# Reworking a three-helix minibinder against an SRPBCC family protein

The target is an SRPBCC family protein from a Planctomycetaceae bacterium.

Target sequence: MPSHTVEAVAQISNPPEDVIAYVANAQNRTLYLAPLTSISNVQGESTEVGSSWSWCWSMLGIDFEGVGTCTQYEAGKCYAFKTEGGIESTFTYRVEADGNGSTLTITVDFETPAAVLALPGGEGLLEKLEQSEAETTVQNLKSILDQ

Starting binder: DLEEEVAEAFAGLADLFNSGDLEGITDEALDAFQELIDEFYEEHSDSGDQFYKIVLLLFQFLKQEVEEERRR

The predicted pose of the binder on its target:
């Protein structure tokens, strides 16, 4: 079962702790993940490893639903969550101090669905789609957090 | 075998897309694929088939990229 990784990076003029706190707050998630249309059934604190939520995702007119689970939290350093129900993925938001601001790296690790493996050339297309979404997300966060 | 027809037609589009030959992806080819996926949907509309959703998602992404290239 092949897995792939895409990565997007941006410079943000806000300190690492503020960037990670923003990302980790479930109330902000629909603001920076454009295809994410709703979050519900929140279980536990969003920064607690194992906390979970239900999500609805709409991309290019195609709707998916599933569950997200926090897999990692380190204040001012990292927030990560795993999604199930669509393309199984782990989203990792990592920051490093960069002057008075931050370098934010978004990494998306995803497993190729059986349906994509049945489509010759589908893996390449999926990777480009995921890269495009990661770039959009990091730029949304930059736009929101650069004050 | 309809699933196989979809996969073969998709392979043709994907090869052009992944090689960067977006101009080689014609409106006729896009329309032909749309007809195939519509027929597939008619046969599998009751299942909520993950295959259909994934194929349609990737096809819509491909169309979007072709349209953007044509505007440049």
């Amino acid at each position: 079962m092949p897995s792939h990784t895409v990565e997007a990076v941006a410079q943000i003029s806000n300190p690492p702790e503020d960037v990670i706190a923003y990302v980790a707050n479930a109330q902000n998630r629909t603001l920076y993940l454009a295809p994410l249309t709703s979050i519900s059934n929140v279980q536990g604190e969003s920064t607690e490893v194992g906390s979970s939520w239900s999500w609805c995702w709409s991309m290019l007119g195609i709707d998916f639903e599933g569950v997200g689970t926090c897999t990692q939290y380190e204040a001012g350093k990292c927030y990560a969550f795993k999604t199930e129900g669509g393309i199984e993925s782990t989203f990792t938001y990592r920051v490093e101090a960069d002057g008075n601001g931050s370098t934010l790296t978004i990494t998306v690790d995803f497993e190729t669905p059986a349906a994509v493996l049945a489509l010759p050339g589908g893996e390449g297309l999926l990777e480009k789609l995921e890269q495009s979404e990661a770039e959009t997300t990091v730029q949304n966060l930059k736009s929101i957090l650069d004050q | 075998d309809l699933e196989e027809e979809v996969a073969e037609a998709f392979a043709g589009l994907a090869d052009l897309f992944n090689s960067g030959d977006l101009e080689g992806i014609t409106d006729e080819a896009l329309d032909a694929f749309q007809e195939l996926i519509d027929e597939f949907y008619e046969e599998h509309s009751d299942s909520g088939d993950q295959f259909y959703k994934i194929v349609l998602l990737l096809f819509q992404f491909l169309k979007q990229e072709v349209e953007e290239e044509r505007r440049r």

No binding was measured here: the structures and the effects of every edit alike were computed by a structure prediction model.

## N18L and Q64R

This mutant changed two binder residues. Asn18, on helix 1, made a side-chain hydrogen bond to the backbone of the target's Gly121. Gln64, late in helix 3, had only marginal contact with the target's Leu60. The edits put leucine at 18 and arginine at 64.

The predicted effect was positive, and both edits were carried forward. Leu18 gave up the hydrogen bond but lay against the target's Gly121, Gly124, Leu125 and Lys128, while Arg64 settled firmly on Leu60. A likely reason is that a greasy side chain suits this largely nonpolar patch better than a polar one, though the two edits were not tested apart.

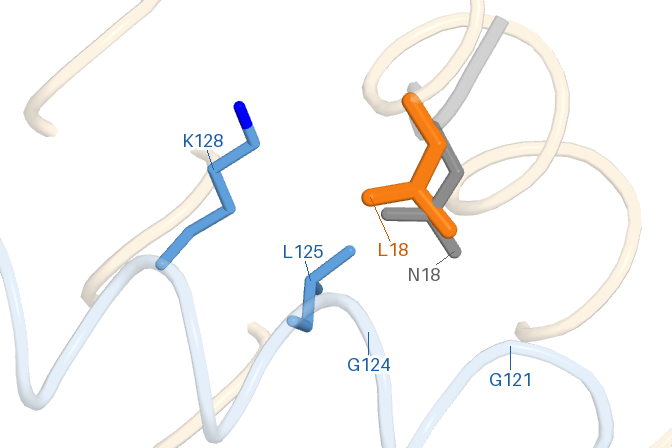
N18L, with the old side chain in gray, the new one in orange, and the target's Gly121, Gly124, Leu125 and Lys128 in blue. In every panel, a dashed line is a polar contact in that particular model; the text follows the consensus of the predictions, so the two can differ.

## I54M and L58S

Both edits fell on helix 3 of the binder. Ile54 touched the target's Ile87 and Val116, and Leu58 sat among its Gly122, Leu125 and Leu126. Methionine replaced the first and serine the second.

The predicted effect was negative, so the current lead stood. Met54 reached more of the target, touching Phe64, Pro113, Ala115 and Val116, but Ser58 kept only faint contact with Leu119 and Leu125. The binder's Phe10 also lost Gly122 and Leu125. Serine is small and polar, which probably left a greasy site poorly filled; the share due to Met54 is unknown.

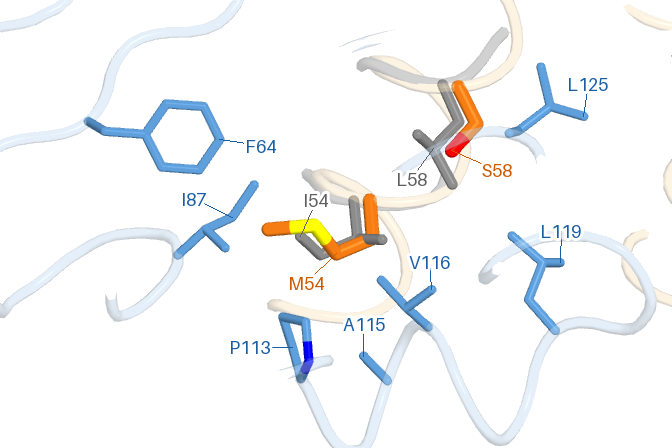
I54M and L58S beside the target's Phe64, Ile87, Pro113, Ala115, Val116, Leu119 and Leu125.

## Q60N and F61L

Next came two neighbors on helix 3. The binder's Gln60 rested on the target's Leu60, while Phe61 covered Lys128, Leu129 and Ser132. The edits shortened Gln60 to asparagine and swapped the Phe61 ring for leucine.

The predicted effect was strongly negative, and neither edit was kept. The Asn60 side chain hydrogen-bonded to the backbone of target Leu60 but no longer rested on that residue. Leu61 touched Leu60, Leu125 and Leu129, losing Lys128 and Ser132. The smaller, non-aromatic side chain at 61 may cover this patch less well, but the pair leaves the blame shared.

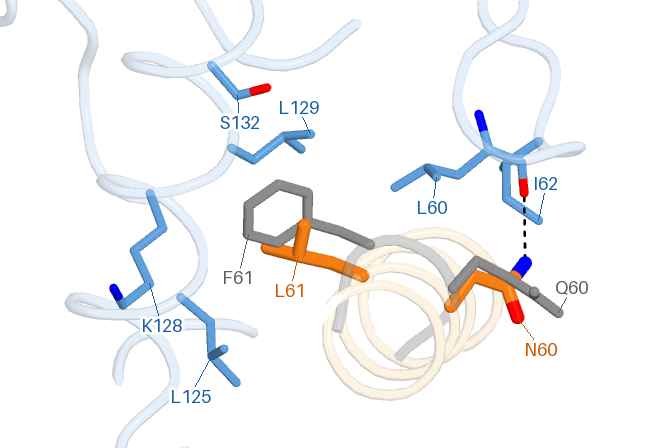
Q60N and F61L near the target's Leu60, Ile62, Leu125, Lys128, Leu129 and Ser132.

## F51M and F61V

Phe51, at the start of the binder's helix 3 contacts, lay against the target's Leu119. Phe61 was again in its place over Lys128, Leu129 and Ser132. This mutant carried methionine at 51 and valine at 61.

The predicted effect was again strongly negative; the current lead did not change. Met51 shifted to the target's Pro113, and Val61 kept only Leu129. New contacts appeared elsewhere, including binder Glu65 with target Lys128, without rescuing the design. Two aromatic rings were lost at once, and the likeliest cost is their broad nonpolar surface.

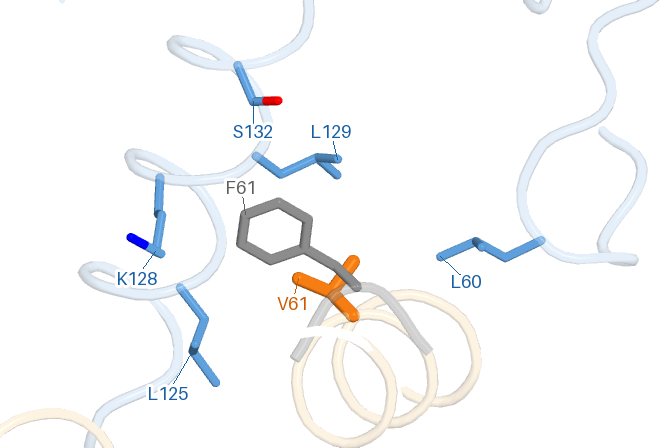
F61V facing the target's Leu60, Leu125, Lys128, Leu129 and Ser132.

## A14S and L58F

Ala14, on helix 1 of the binder, sat against the target's Gly121. Leu58, on helix 3, touched Gly122, Leu125 and Leu126. One edit added a hydroxyl at 14, as serine; the other placed a phenylalanine at 58.

The predicted effect was negative, and both edits were dropped. Ser14 hydrogen-bonded through its side chain to the backbone of the target's Pro120. Phe58 touched Val116, Leu119, Leu125, Leu126 and Leu129, more residues than leucine had. Yet Phe10 lost Gly122 and Leu57 lost Leu129, so the larger ring may have disturbed its neighbors.

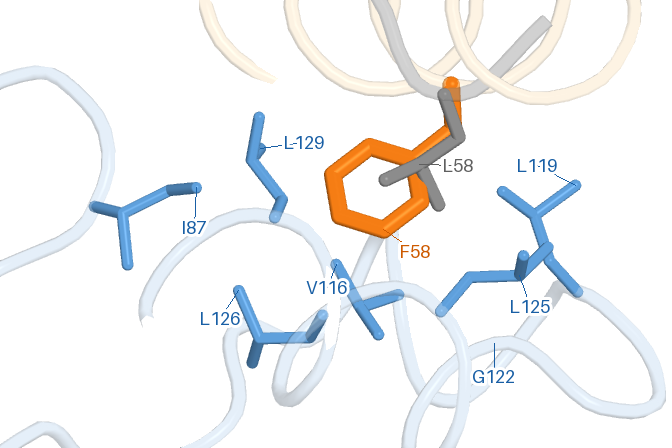
L58F among the target's Ile87, Val116, Leu119, Gly122, Leu125, Leu126 and Leu129.

## I54F

This was a single edit, on helix 3. In the current lead, binder Ile54 touched the target's Ile87 and Val116, and phenylalanine took its place.

The predicted effect was positive, and Phe54 joined the current lead. The new ring kept both old contacts and added the target's Phe64 and Pro113. With nothing else altered, the gain belongs to this edit. The probable reason is size: a large nonpolar ring covers more of a nonpolar site than isoleucine can.

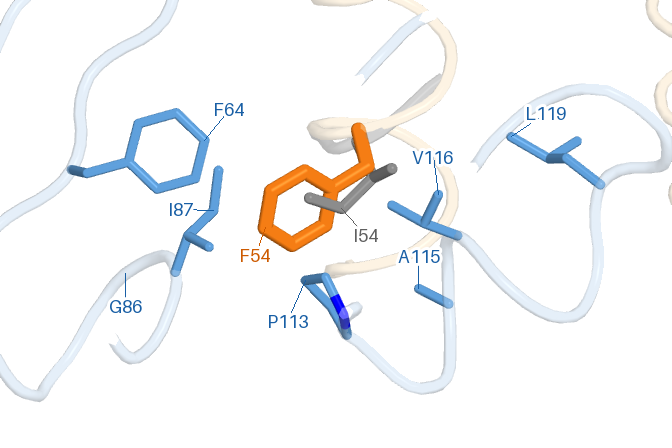
I54F and the target's Phe64, Gly86, Ile87, Pro113, Ala115, Val116 and Leu119.

## F61E and L62V

Two adjacent helix 3 residues changed together. The binder's Phe61 touched the target's Lys128, Leu129 and Ser132, and Leu62 touched Leu125. The mutant had glutamate at 61 and valine at 62.

The predicted effect was strongly negative, leaving the current lead as it was. Glu61 held on to Leu129 alone, while Val62 still met Leu125. The binder's Leu18 lost its own contact with Leu125. Placing a charge against a leucine is a plausible cause, though the trimmed residue at 62 may have contributed.

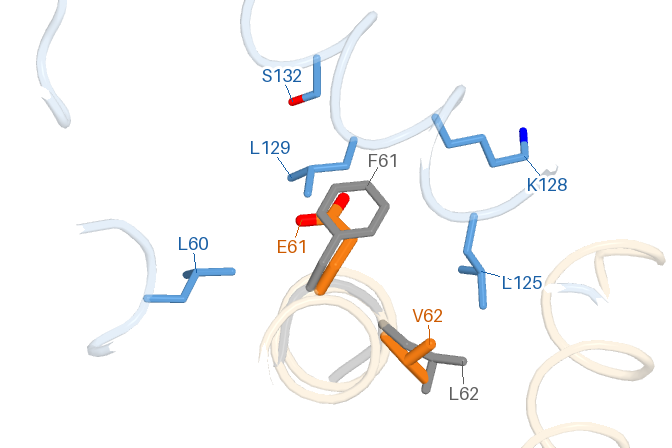
F61E and L62V by the target's Leu60, Leu125, Lys128, Leu129 and Ser132.

## A7I and F54Y

Ala7, on helix 1 of the binder, only grazed the target's Ala118, Leu119 and Pro120. Phe54, now part of the current lead, touched Phe64, Ile87, Pro113 and Val116. Isoleucine went in at 7 and tyrosine at 54.

The predicted effect was neutral, and neither edit was adopted. Ile7 made a firmer contact with Pro120, and Tyr54 kept every contact of Phe54. Tyrosine is a phenylalanine with an added hydroxyl, so the ring probably did the same job, with no visible benefit from the extra polar group.

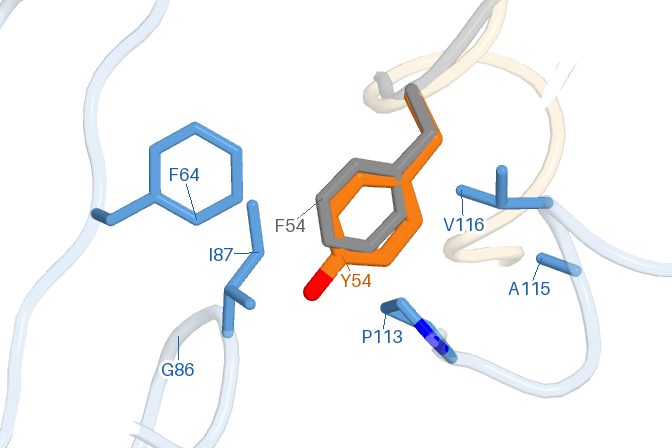
F54Y against the target's Phe64, Gly86, Ile87, Pro113, Ala115 and Val116.

## L18M and F61E

Here glutamate at 61 was paired with a different partner. The binder's Leu18 touched the target's Gly121, Gly124, Leu125 and Lys128; Phe61 touched Lys128, Leu129 and Ser132. Leu18 became methionine.

The predicted effect was strongly negative, and the current lead held. Met18 kept the two glycines but lost Leu125 and Lys128. Glu61 touched both Lys128 and Leu129, so even a nearby opposite charge did not make up for the lost ring. The nonpolar surroundings may explain that, but Met18 could share the cost.

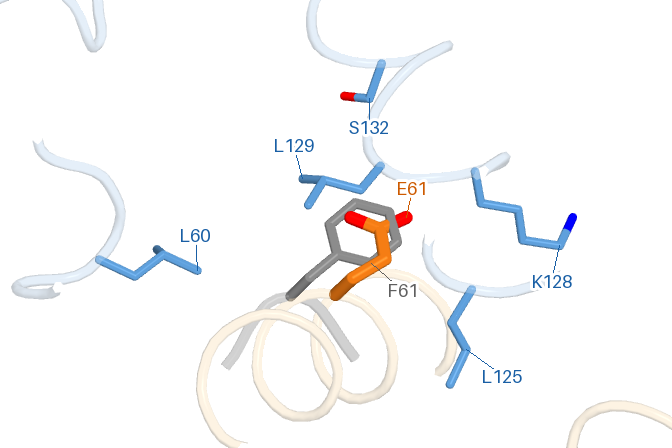
F61E with the target's Leu60, Leu125, Lys128, Leu129 and Ser132.

## L62F

Leu62, on the binder's helix 3, had a single target contact, Leu125. This edit, made alone, replaced it with phenylalanine.

The predicted effect was strongly negative, and leucine stayed. Phe62 still touched Leu125, but binder Leu18 lost both Gly124 and Leu125. Since nothing else was edited, the loss traces to this one side chain. The added bulk probably crowded the space that Leu18 shares around Leu125.

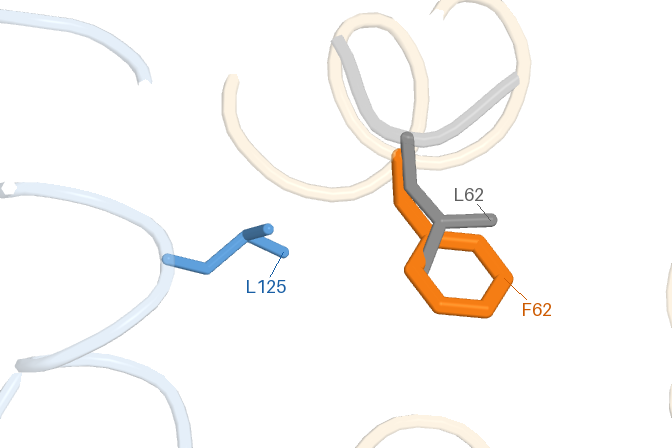
L62F at the target's Leu125.

## A11I and Q60Y

The binder's Ala11, on helix 1, sat on the target's Pro120, and Gln60, on helix 3, on Leu60. This mutant enlarged both, to isoleucine and tyrosine.

The predicted effect was negative, and the current lead went on without them. Ile11 still touched Pro120, while Tyr60 kept Leu60 and added Ile62. Nothing was lost in these contacts, so they do not explain the result, nor do they show which edit was responsible.

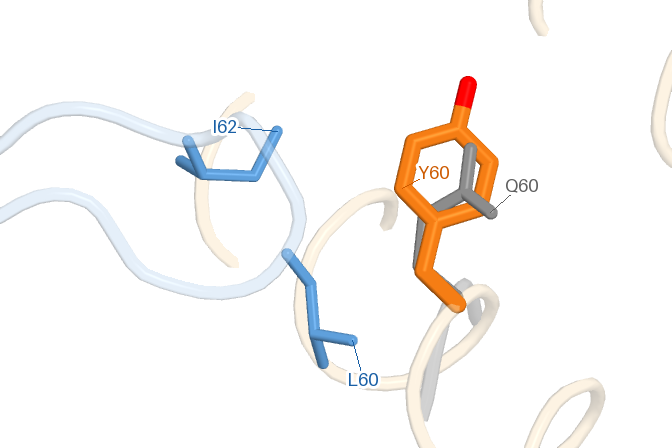
Q60Y next to the target's Leu60 and Ile62.

## L56I

Binder Leu56, on helix 3, touched the target's Ile62. The only edit was to isoleucine, a side chain of the same size but a different shape.

The predicted effect was neutral, so leucine remained. Ile56 kept the Ile62 contact. Around it, the binder's Arg64 gained a salt bridge with the target's Glu133, while Lys53 lost Phe64 and Leu58 lost Val116. Equal size and greasiness probably made the two residues interchangeable here.

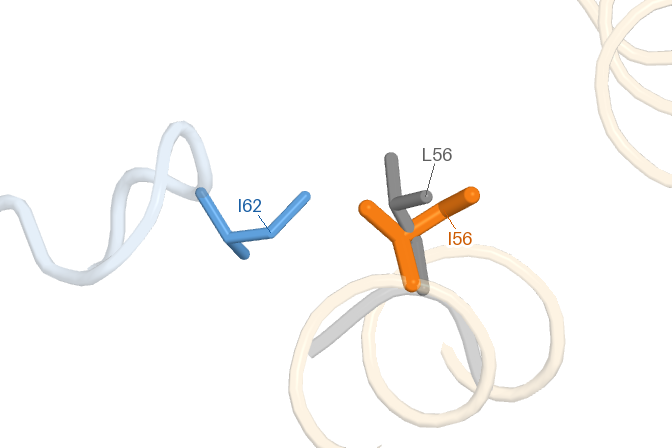
L56I over the target's Ile62.

## V55A and Q60R

On helix 3 of the binder, Val55 touched the target's Leu119 and Gln60 touched Leu60. One edit trimmed valine to alanine; the other exchanged glutamine for the longer, positively charged arginine.

The predicted effect was positive, and both edits entered the current lead. Ala55 kept Leu119 despite its smaller size. Arg60 stayed on Leu60 and its side chain also hydrogen-bonded to that residue's backbone, though Arg64 lost a hydrogen bond to the target's Ser132. Arginine's length and polar end may let it do both jobs, but the edits were never separated.

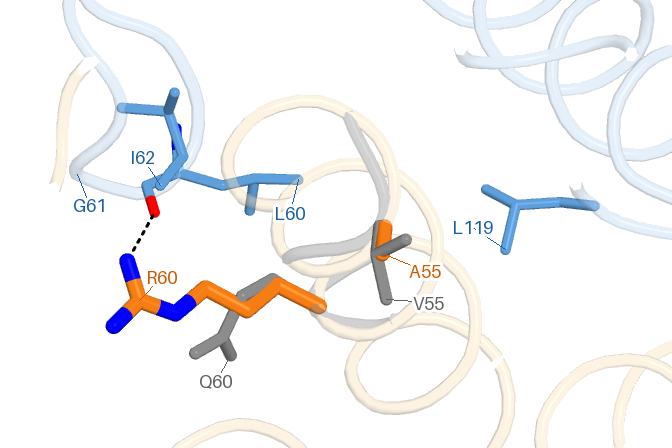
V55A and Q60R near the target's Leu60, Gly61, Ile62 and Leu119.

## F10W and L58W

Phe10, on helix 1 of the binder, touched the target's Leu119 and Gly122. Leu58, on helix 3, touched Val116, Gly122, Leu125 and Leu126. Both became tryptophan, the bulkiest side chain.

The predicted effect was strongly negative, and both were discarded. Trp10 touched Leu119 and Leu125 and hydrogen-bonded to the backbone of Pro120. Trp58 met Val116, Leu119, Leu126 and Leu129. Both lost Gly122, and the binder's Ala14 lost Gly121. Two such large side chains were probably too much for a closely fitted site.

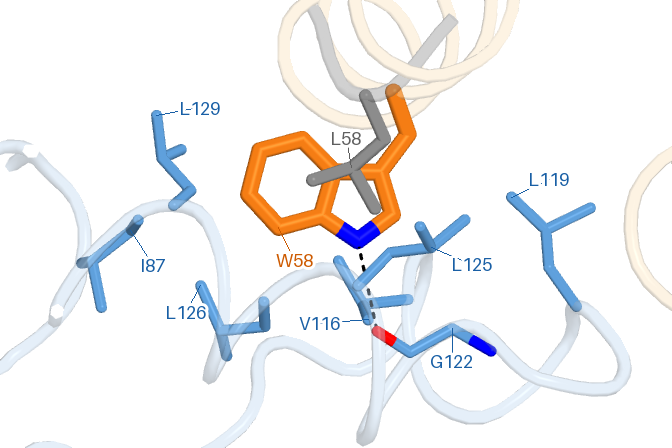
L58W among the target's Ile87, Val116, Leu119, Gly122, Leu125, Leu126 and Leu129.

## A7V and E68R

Ala7, on the binder's helix 1, again had only light contact with the target's Ala118, Leu119 and Pro120. Glu68, near the end of helix 3, had no steady target contact. Valine and arginine replaced them.

The predicted effect was neutral, and the current lead was untouched. Val7 rested on Pro120; Arg68 still reached nothing steadily. Arg64 regained its hydrogen bond to target Ser132, but Leu18 lost Leu125 and Phe51 lost Ala118. Small changes at the edge of the interface probably had little to act on.

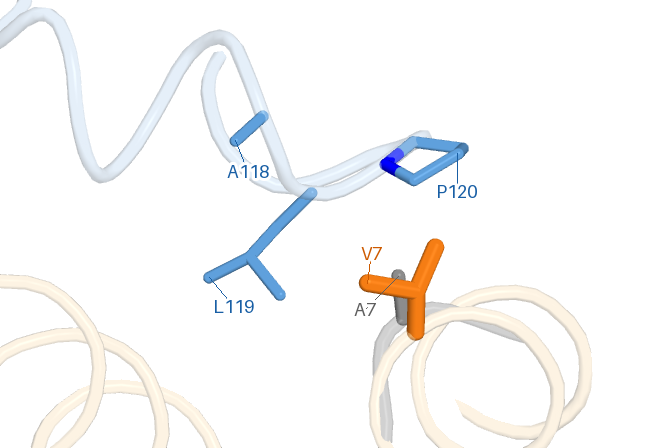
A7V by the target's Ala118, Leu119 and Pro120.

## E35D and L62M

Glu35, on helix 2 of the binder, had no steady contact with the target. Leu62, on helix 3, touched Leu125. The edits were to aspartate and methionine.

The predicted effect was neutral, so neither was taken up. Asp35 stayed clear of the target, and Met62 kept Leu125. Methionine is nonpolar and flexible, which may be why this position accepted it.

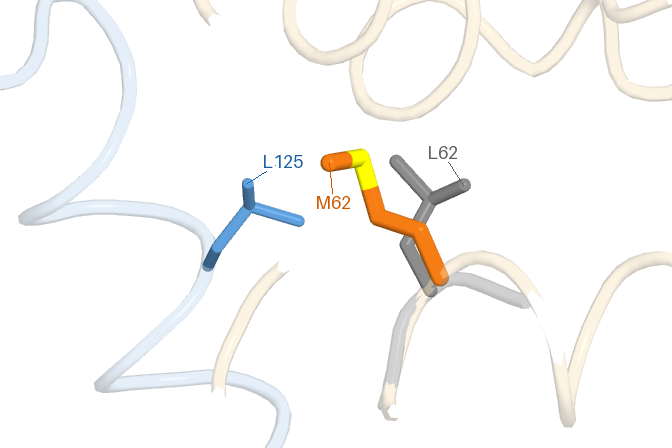
L62M at the target's Leu125.

## E3Y and A7V

Both edits lay on helix 1 of the binder. Glu3 had no steady target contact, and Ala7 had its usual light touch on Ala118, Leu119 and Pro120. Tyrosine went in at 3 and valine at 7.

The predicted effect was neutral, and the current lead kept its original residues. Tyr3 brushed the target's Ala118 and Val7 rested on Pro120, while Leu18 lost Leu125 and Phe51 lost Ala118. A ring with so little to touch probably had little to offer.

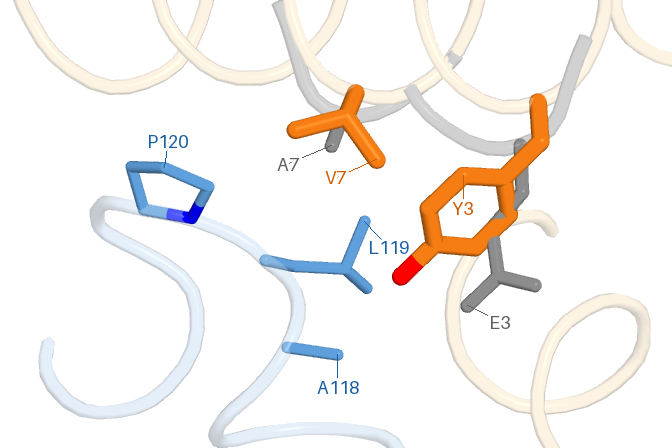
E3Y and A7V near the target's Ala118, Leu119 and Pro120.

## L18K and L57D

The binder's Leu18, on helix 1, touched the target's Gly121, Gly124, Leu125 and Lys128. Leu57, on helix 3, met Met59, Leu60, Ile62, Phe64 and Leu129. Lysine replaced the first, aspartate the second.

The predicted effect was strongly negative, and the current lead survived. The model could not place either new side chain reliably at the interface, so no new contacts can be described. Charges put into two nonpolar sites are the likely cause, with Lys18 also facing the target's Lys128, a like charge.

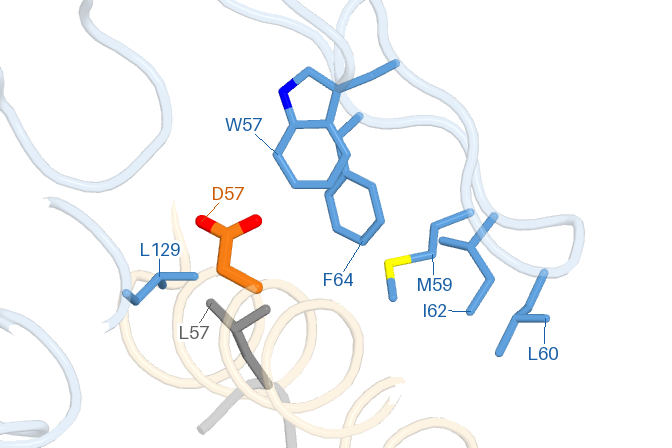
L57D and the target's Trp57, Met59, Leu60, Ile62, Phe64 and Leu129.

## The best design

The overall best was the mutant that added V55A and Q60R. It carries five edits, N18L, Q64R, I54F, V55A and Q60R, and its predicted gain over the starting binder is large.

Best design: DLEEEVAEAFAGLADLFLSGDLEGITDEALDAFQELIDEFYEEHSDSGDQFYKFALLLFRFLKREVEEERRR

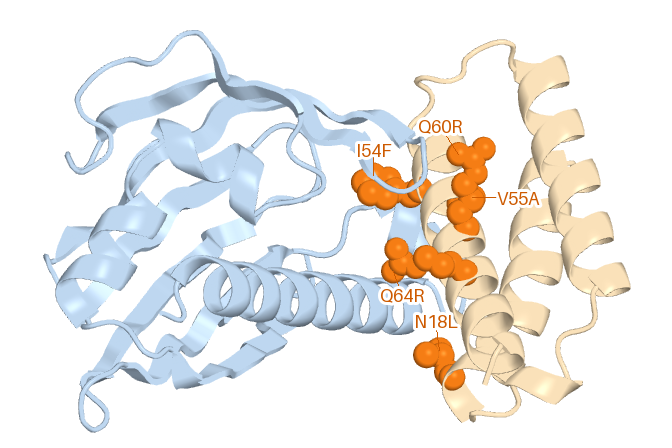
The whole complex, with the target in pale blue, the binder in pale orange, and the edited side chains as orange spheres.

## What this target wants from a binder

The predictions favor a nonpolar core carried by helices 1 and 3. At 54, a large aromatic ring is the clearest preference: phenylalanine helped when tested alone, and tyrosine, in a pair, did about as well. At 61, phenylalanine looks important, since leucine, valine and glutamate all came with large predicted losses, though always beside another edit.

Size matters as much as greasiness. At 62, leucine is favored and methionine seems tolerated, while phenylalanine alone was costly. At 58, leucine outlasted serine, phenylalanine and tryptophan, each tested in a pair. Leucine also fits at 18, against the target's Gly121, Gly124 and Leu125, and at 57, where aspartate was part of a poor pair. At 56, leucine and isoleucine look equivalent.

The rim is where charge can be useful. Arginines at 60 and 64 both rest on the target's Leu60, and each arrived in a favorable pair. Alanine is enough at 55, and larger residues at 7 brought no clear gain.

The predictions advise against charges in the nonpolar core and extra bulk around the target's Gly122 and Leu125. They also warn against counting contacts: Phe58 and Tyr60 each touched more of the target, yet their mutants fared worse.